# Mutating a nanobody against a DUF2087 domain

The target is a DUF2087 domain-containing protein from the Terrabacteria group of bacteria, and the sequence shown may be just one domain of it. The binder is a nanobody (VHH) of 120 residues.

Target: MAALYRARPNGRAPRRFEEKVLHDFLEDGRLKAIPRQRKKREVVLRHLAGKFEPGPSYTEKAVNEVLHRYHEDVATLRREMVGYGLLARLGSEYWRAQ

Starting binder: QVQLQESGGGLVQAGGSLRLSCAASGSISSFNKMGWYRQAPGKQRELLASIDSNGYTYYADSVKDRFTISRDNAKNTVYLQINSLKPEDTAVYYCNSAKIVRGGEAEGYWGQGTQVTVSS

Here is the predicted structure of the unmutated complex.
Amino acid sequence: MAALYRARPNGRAPRRFEEKVLHDFLEDGRLKAIPRQRKKREVVLRHLAGKFEPGPSYTEKAVNEVLHRYHEDVATLRREMVGYGLLARLGSEYWRAQ
Amino acid sequence: QVQLQESGGGLVQAGGSLRLSCAASGSISSFNKMGWYRQAPGKQRELLASIDSNGYTYYADSVKDRFTISRDNAKNTVYLQINSLKPEDTAVYYCNSAKIVRGGEAEGYWGQGTQVTVSS
């Protein structure tokens, strides 16, 4: 039986794991490094997705400005967040995907 | 292939109102975001309002007190109520929809537009 419903994503990590990942990879609210492991990276990227408001559209520059508060490699974060389905993208327009 | 058709434009005096409609050939419940844009001659197309699949709405500051977006999934239609119209609202109004097709990448669909002309 898969993860219990609510859930998309069904494969979402247990809460203790997520808390440990955030503890390990964040310092004073900033990301120390982008995790190499997919499971850890997803936790970090979901945390960052929460910094965006649901509803508004963002230009690429606006997305970069939000992400720059948390890490210097905003282009990697932005591309990864789109790849994980955390941000949606149409051309140069972005919005929080759910 | 999804087709979008705008209607409800026309000539109106300043201070008037119009209700624009965007009818989709397929179910709009499959779109992650739908929105209204406008483009006046010689200007860039601007986003006015959008509504996502969860019902969250967005409005550009220039119109947030005068325009209202809504959707009717049963009729596969998105509406834009445009009130207190000014001559500077004169433009072609376009409906747009976005469907996420892979990860967060979306494909966009556009209507042909409906002309709104506001006389003073």

Numbering is sequential along each chain and follows no antibody scheme. The target's site comprises the loop from P54 to S57, the helical residues V82 and G83, strand residues including A88, R89, L90, E93 and W95, and nearby loop residues such as G85 and A97. Every structure and effect described here comes from computer prediction, and none has been measured.

## 1. Positions 56 and 58

The first mutant changes Y to F at positions 56 and 58 of the binder's CDR2. Y56 rests against target P54 and G55, and Y58 against P56.

Predicted affinity is essentially unchanged, and the starting binder remains the best design so far. F56 still meets P54, while F58 covers G55 and P56. Aromatic rings sit well against proline, and the hydroxyls seem to add little.

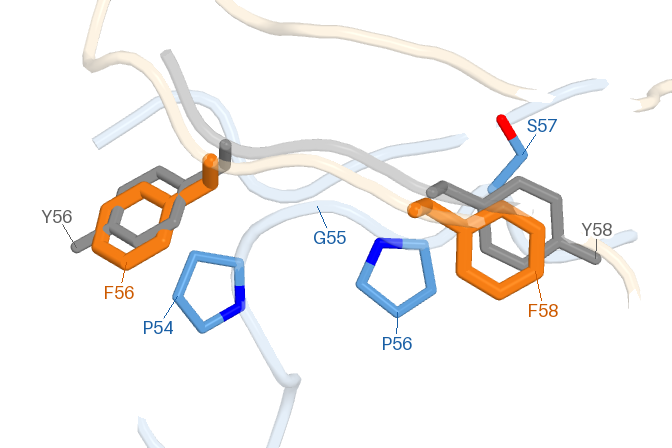
Y to F at binder positions 56 and 58 beside target P54 to S57, with old side chains gray, new ones orange and target residues blue. Here and below, any dashes link polar atoms that lie close in one sampled model; the text goes by what most predictions agree on, which may be fewer bonds.

## 2. Positions 58 and 108

Y to F at position 58, beside target P56, is paired with G to R at position 108 in CDR3, where glycine only grazes target L90.

The mutant is predicted to bind worse and is dropped. F58 stays on P56, while R108 lies against L90 and forms a salt bridge with target E93. However, the binder's K33 and Y37 lose their bonds to E93. The arginine may displace better partners, though it is not tested alone.

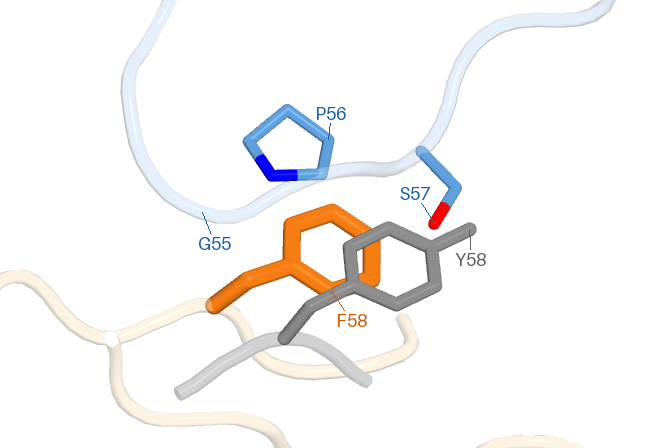
Y to F at position 58, with target G55, P56 and S57.

## 3. Positions 33 and 108

The mutations are K to A at position 33 in CDR1 and G to D at position 108, near target L90. K33 forms a salt bridge with target E93, hydrogen-bonds to S57 and lies against W95.

Predicted binding is much weaker, and neither mutation is kept. No reliable complex emerges. Removing a positive charge and adding a negative one could each disfavor the approach to E93.

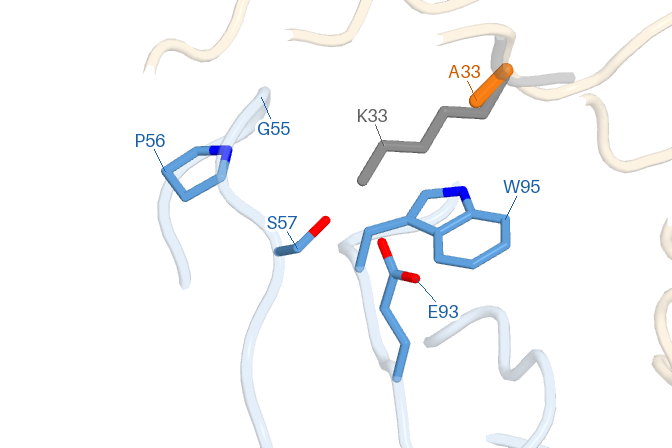
K to A at position 33, laid onto the earlier design's pose, with target G55, P56, S57, E93 and W95.

## 4. Positions 56 and 104

This mutant has Y to H at position 56, by target P54 and G55, and G to K at position 104 in CDR3. The backbone of G104 hydrogen-bonds to the backbones of target V82 and R89.

It is predicted to bind far more weakly and is set aside. H56 retains contact with P54, but K104 lacks the backbone bonds, and the binder's E105 slips off V82. Disturbed backbone pairing is a plausible cause, although the histidine may contribute.

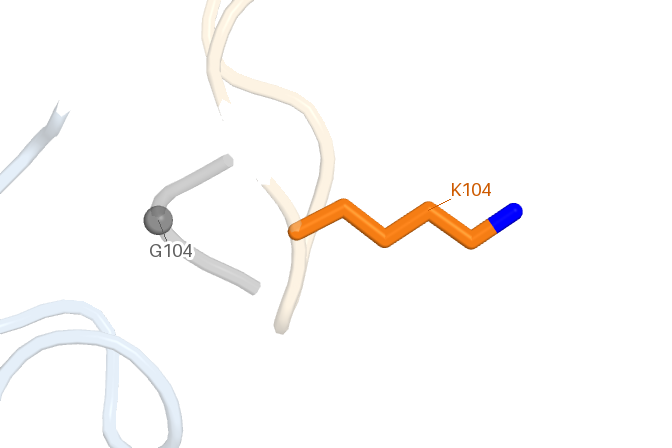
G to K at position 104, with the old binder laid onto the new pose and no target residue close enough to draw.

## 5. Position 34

The mutation is M to T at position 34 in CDR1. M34 has no lasting contact with the target.

Predicted affinity increases, making this the best design so far. T34 has no lasting contact either, so the interface does not explain the gain. This position usually faces a nanobody's core and may influence how CDR1 sits.

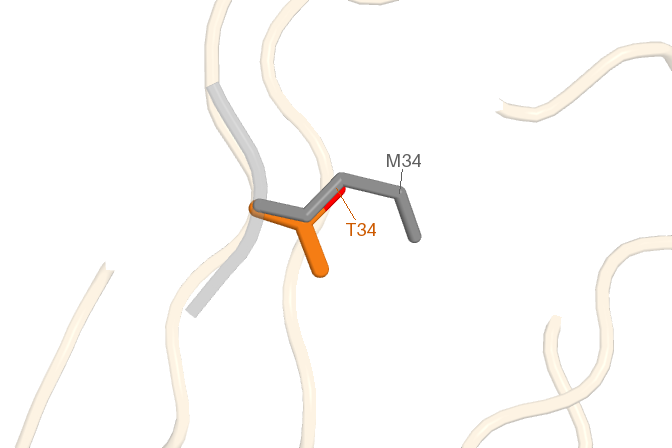
M to T at position 34, with no target residue close enough to draw.

## 6. Position 106

Next comes A to F at position 106 in CDR3. A106 pairs its backbone with that of target R89 and nestles against L90 and W95.

The mutant is predicted to bind much worse and is discarded. Its placement on the target is uncertain. A methyl group probably suits this spot because it offers nonpolar contact while letting the backbones stay close.

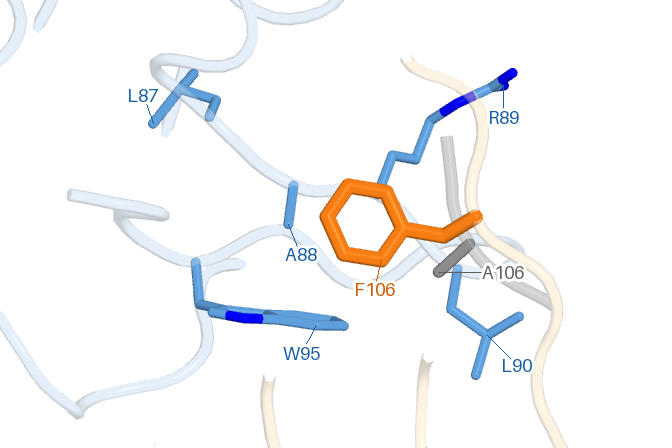
A to F at position 106, with target L87 to L90 and W95.

## 7. Positions 33 and 106

K to L at position 33 accompanies A to Q at position 106. Both original residues touch target W95, with K33 also bonding to E93 and S57, and A106 to R89.

Predicted affinity decreases sharply, so the pair is rejected. The model finds no dependable arrangement. Leucine cannot form a salt bridge and glutamine needs more room than alanine, so either could be responsible.

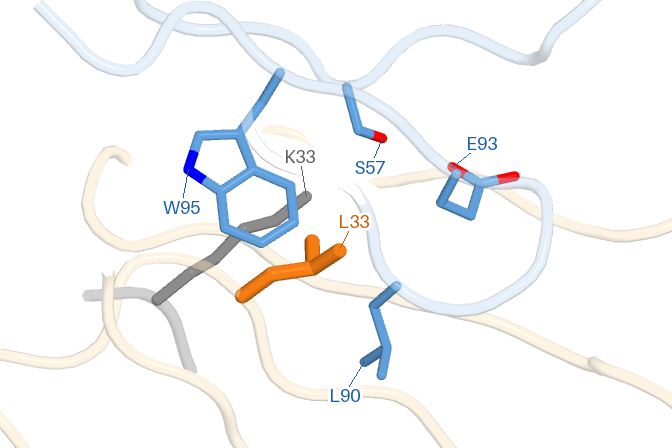
K to L at position 33, with target S57, L90, E93 and W95.

## 8. Position 104

The only mutation is G to L at position 104, where the binder's backbone bonds to target V82 and R89.

Predicted binding is far weaker, and glycine stays. No convincing complex forms, and this time position 104 alone accounts for the loss. Glycine allows close approach and unusual backbone angles, either of which the pairing may require.

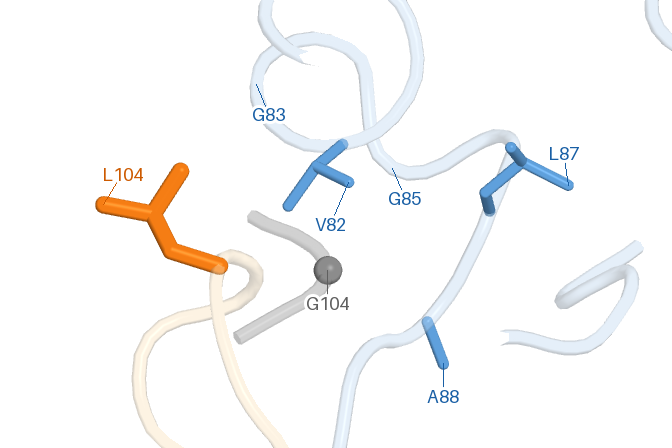
G to L at position 104, with target V82, G83, G85, L87 and A88.

## 9. Position 33

Here K changes to W at position 33, replacing the lysine that reaches target S57, E93 and W95.

This mutant is predicted to bind more weakly and is not kept. W33 lies against S57 and W95 and hydrogen-bonds to the backbone of G55. The salt bridge disappears, and the binder's Y37 switches from E93 to S57. The new contacts apparently cannot make up for abandoning E93.

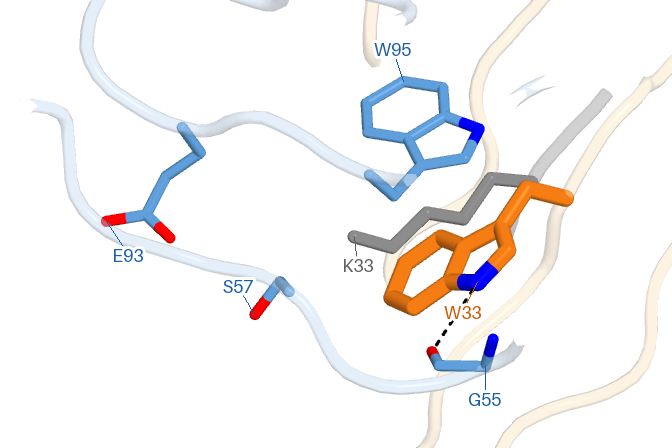
K to W at position 33, with target G55, S57, E93 and W95.

## 10. Position 98

A to Y at position 98 alters a CDR3 residue that sits against target W95.

Predicted affinity decreases, and alanine is retained. Y98 touches L90 and W95 and hydrogen-bonds to E93, but the binder's K33 and Y37 lose their bonds to E93, and its I100 leaves target A88. As in mutant 2, a larger residue seems to gain contacts at its neighbors' expense.

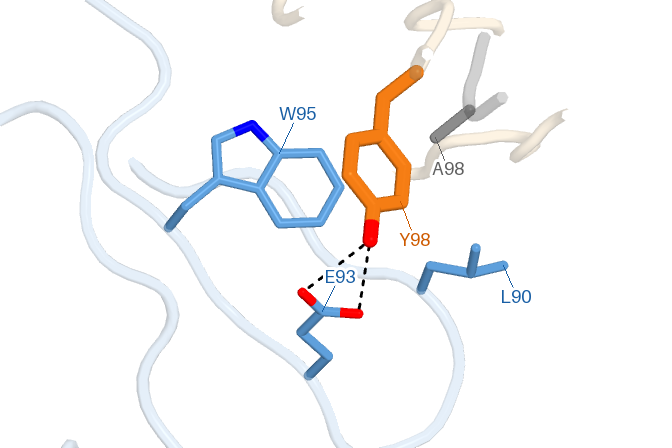
A to Y at position 98, with target L90, E93 and W95.

## 11. Positions 50 and 104

The mutations are S to Y at position 50 in CDR2 and G to W at position 104. S50 brushes target G55, while G104 bonds to V82 and R89.

The mutant is predicted to bind much more weakly and is dropped. It cannot be placed with confidence. Given the leucine result, W104 is the likelier cause, and the effect of Y50 remains unknown.

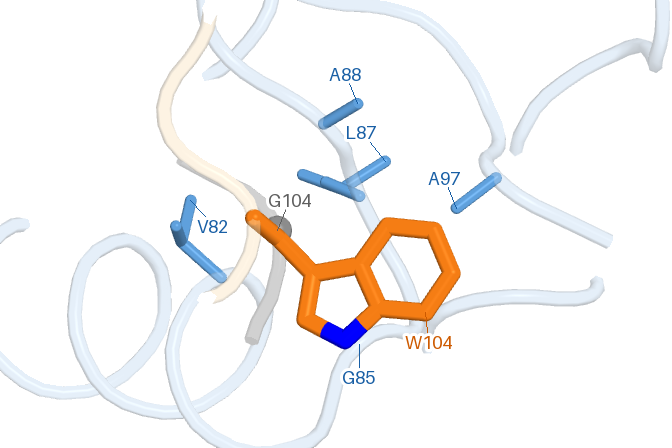
G to W at position 104, with target V82, G85, L87, A88 and A97.

## 12. Positions 50 and 100

S to G at position 50, near target G55, comes with I to L at position 100 in CDR3, where isoleucine rests on target A88.

Predicted binding is stronger, and both mutations join T34 in the best design so far. G50 makes no persistent contact, and L100 only skims A88 and A97. The binder's N32 gains hydrogen bonds to target W95 and the backbone of A97. These may help, but they also appear in mutant 10, and neither mutation can be credited separately.

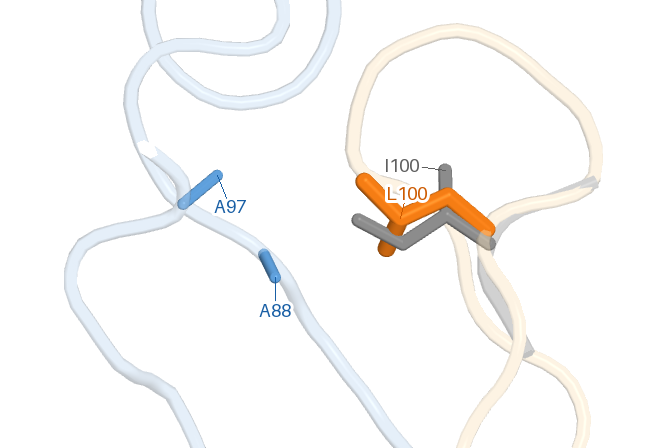
I to L at position 100, with target A88 and A97.

## 13. Positions 33 and 50

This mutant combines K to R at position 33 with G to S at position 50. K33 contacts target S57, E93 and W95, whereas G50 has no regular partner.

It is predicted to bind more tightly and becomes the best design so far. R33 gives up the S57 bond but keeps the E93 salt bridge and W95 contact. The binder's Y37 now also presses against E93, and the restored S50 brushes G55. Arginine's flat, charged end plausibly suits a carboxylate beside an aromatic ring, though serine may share the credit.

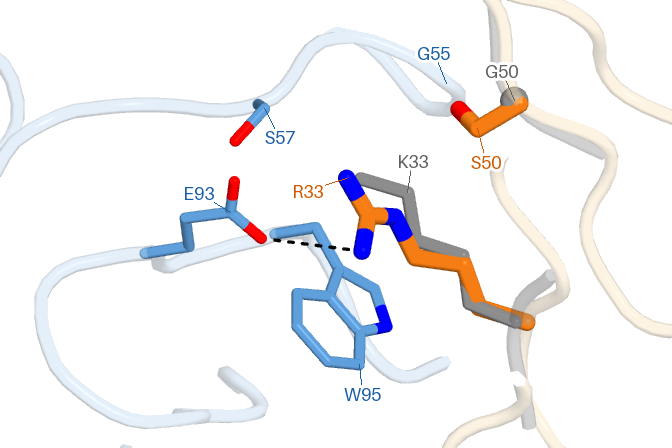
K to R at position 33 and G to S at position 50, with target G55, S57, E93 and W95.

## 14. Positions 103 and 104

In CDR3, G to V at position 103 joins G to I at position 104. G103 lightly touches target V82, G83 and G85, and G104 bonds to V82 and R89.

Predicted affinity decreases greatly, and both glycines stay. The new residues make only glancing contact, position 104 loses its backbone bonds, and the binder's E105 leaves V82. Branched side chains probably restrict the shape this loop needs.

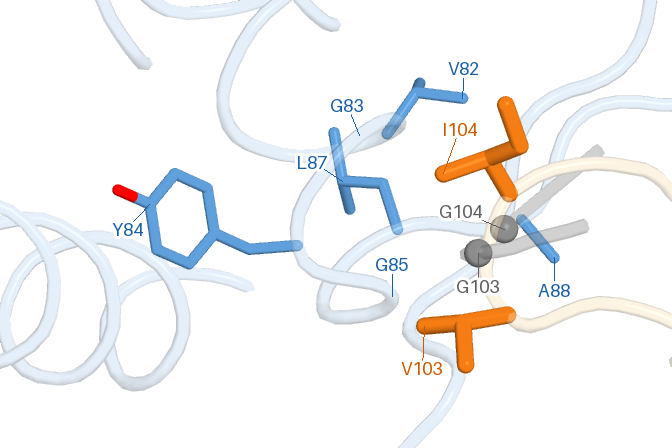
G to V at position 103 and G to I at position 104, with target V82 to G85, L87 and A88.

## 15. Positions 57 and 103

T to V at position 57 in CDR2 is combined with G to I at position 103. T57 grazes target G55, and G103 skims the end of the helix around G83.

The mutant is predicted to bind far worse and is rejected. V57 has no consistent contact, and I103 touches V82 to G85 only lightly. The binder's G104 loses its bond to V82, and N32 its bond to W95. Isoleucine may distort the loop, but its effect is not isolated.

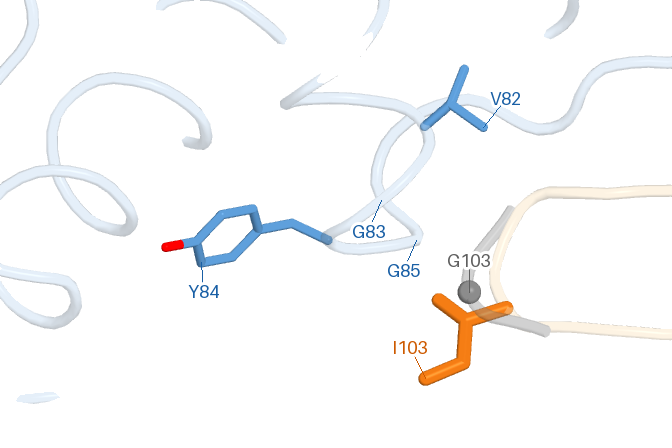
G to I at position 103, with target V82, G83, Y84 and G85.

## 16. Positions 57 and 58

The mutations are T to I at position 57 and Y to Q at position 58. T57 just reaches target G55, and Y58 covers G55 and P56.

Predicted binding is weaker, so neither is carried forward. I57 makes no lasting contact, while Q58 still meets G55 and P56. The contacts offer no clear explanation, though glutamine may cover proline less well than a ring does.

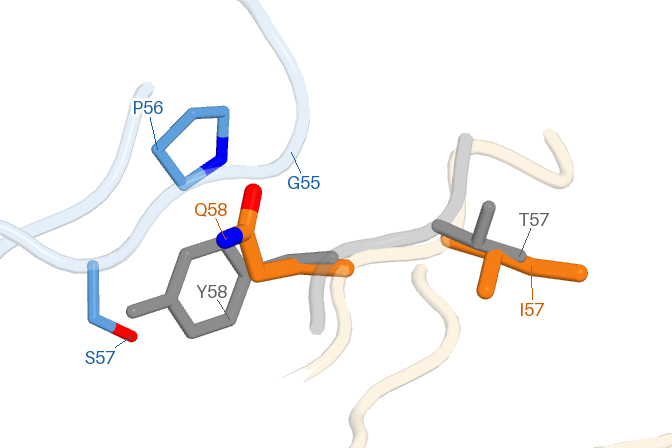
T to I at position 57 and Y to Q at position 58, with target G55, P56 and S57.

## 17. Positions 104 and 106

G to R at position 104 is paired with A to F at position 106. Both original residues bond to the backbone of target R89, with G104 also bonding to V82 and A106 touching L90 and W95.

Predicted affinity decreases steeply, and the mutant is discarded. R104 hydrogen-bonds to the backbone of target G83, and F106 lies against A88, L90 and W95, but the original backbone pairing is gone at both positions. The larger side chains appear to gain contact only by prying the backbones apart.

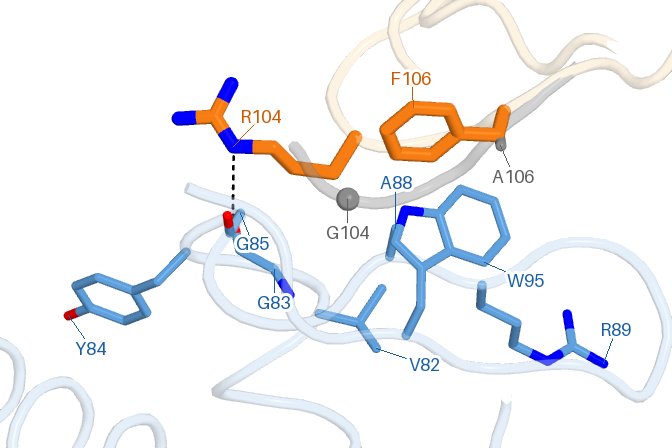
G to R at position 104 and A to F at position 106, with target V82 to G85, A88, R89 and W95.

## 18. Position 103

The mutation is G to P at position 103, which lightly touches target V82, G83 and G85.

The mutant is predicted to bind much more weakly and is not kept. P103 skims the same residues, yet the binder's G104 loses its bond to V82, as in mutant 15. Position 103 probably matters by letting its neighbor's backbone reach the target.

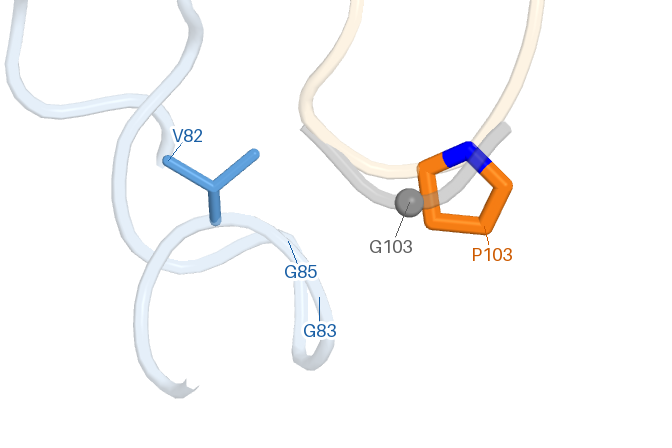
G to P at position 103, with target V82, G83 and G85.

## What the predictions favor

The best design overall is mutant 13, which carries K to R at position 33, M to T at position 34 and I to L at position 100. It is predicted to bind far better than the starting binder, and its interface is modelled with confidence.

Final binder: QVQLQESGGGLVQAGGSLRLSCAASGSISSFNRTGWYRQAPGKQRELLASIDSNGYTYYADSVKDRFTISRDNAKNTVYLQINSLKPEDTAVYYCNSAKLVRGGEAEGYWGQGTQVTVSS

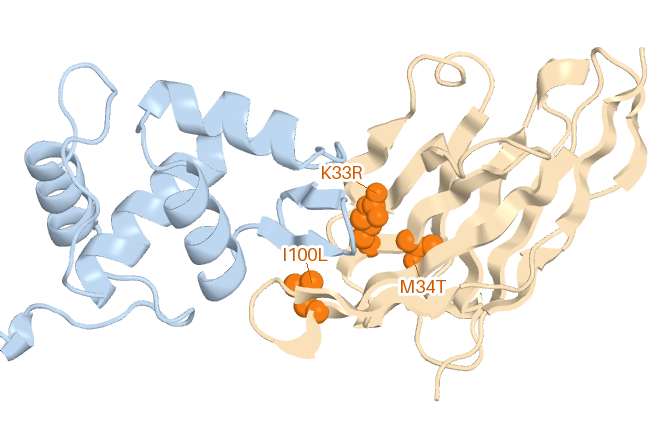
The whole final complex, with the target pale blue, the binder pale orange and side chains that differ from the start as orange spheres.

The predictions favor a CDR3 that pairs its backbone closely with target V82 and R89. That means glycine at binder positions 103 and 104 and alanine at 106. Between them, E105 forms a salt bridge with R89, though it is never mutated here.

Around target E93 and W95, they favor a long, positive side chain at binder position 33, arginine in the best design, supported by Y37 and a small residue at 98. Against the target's P54 to P56 loop, aromatic rings at binder positions 56 and 58 serve well, with or without hydroxyls. T34 helps without steady contact, while the value of L100 is seen only in combination.

The changes to avoid are those that crowd or stiffen CDR3 at positions 103, 104 and 106, remove the charge at 33, or gain new contacts by displacing the existing partners of target E93.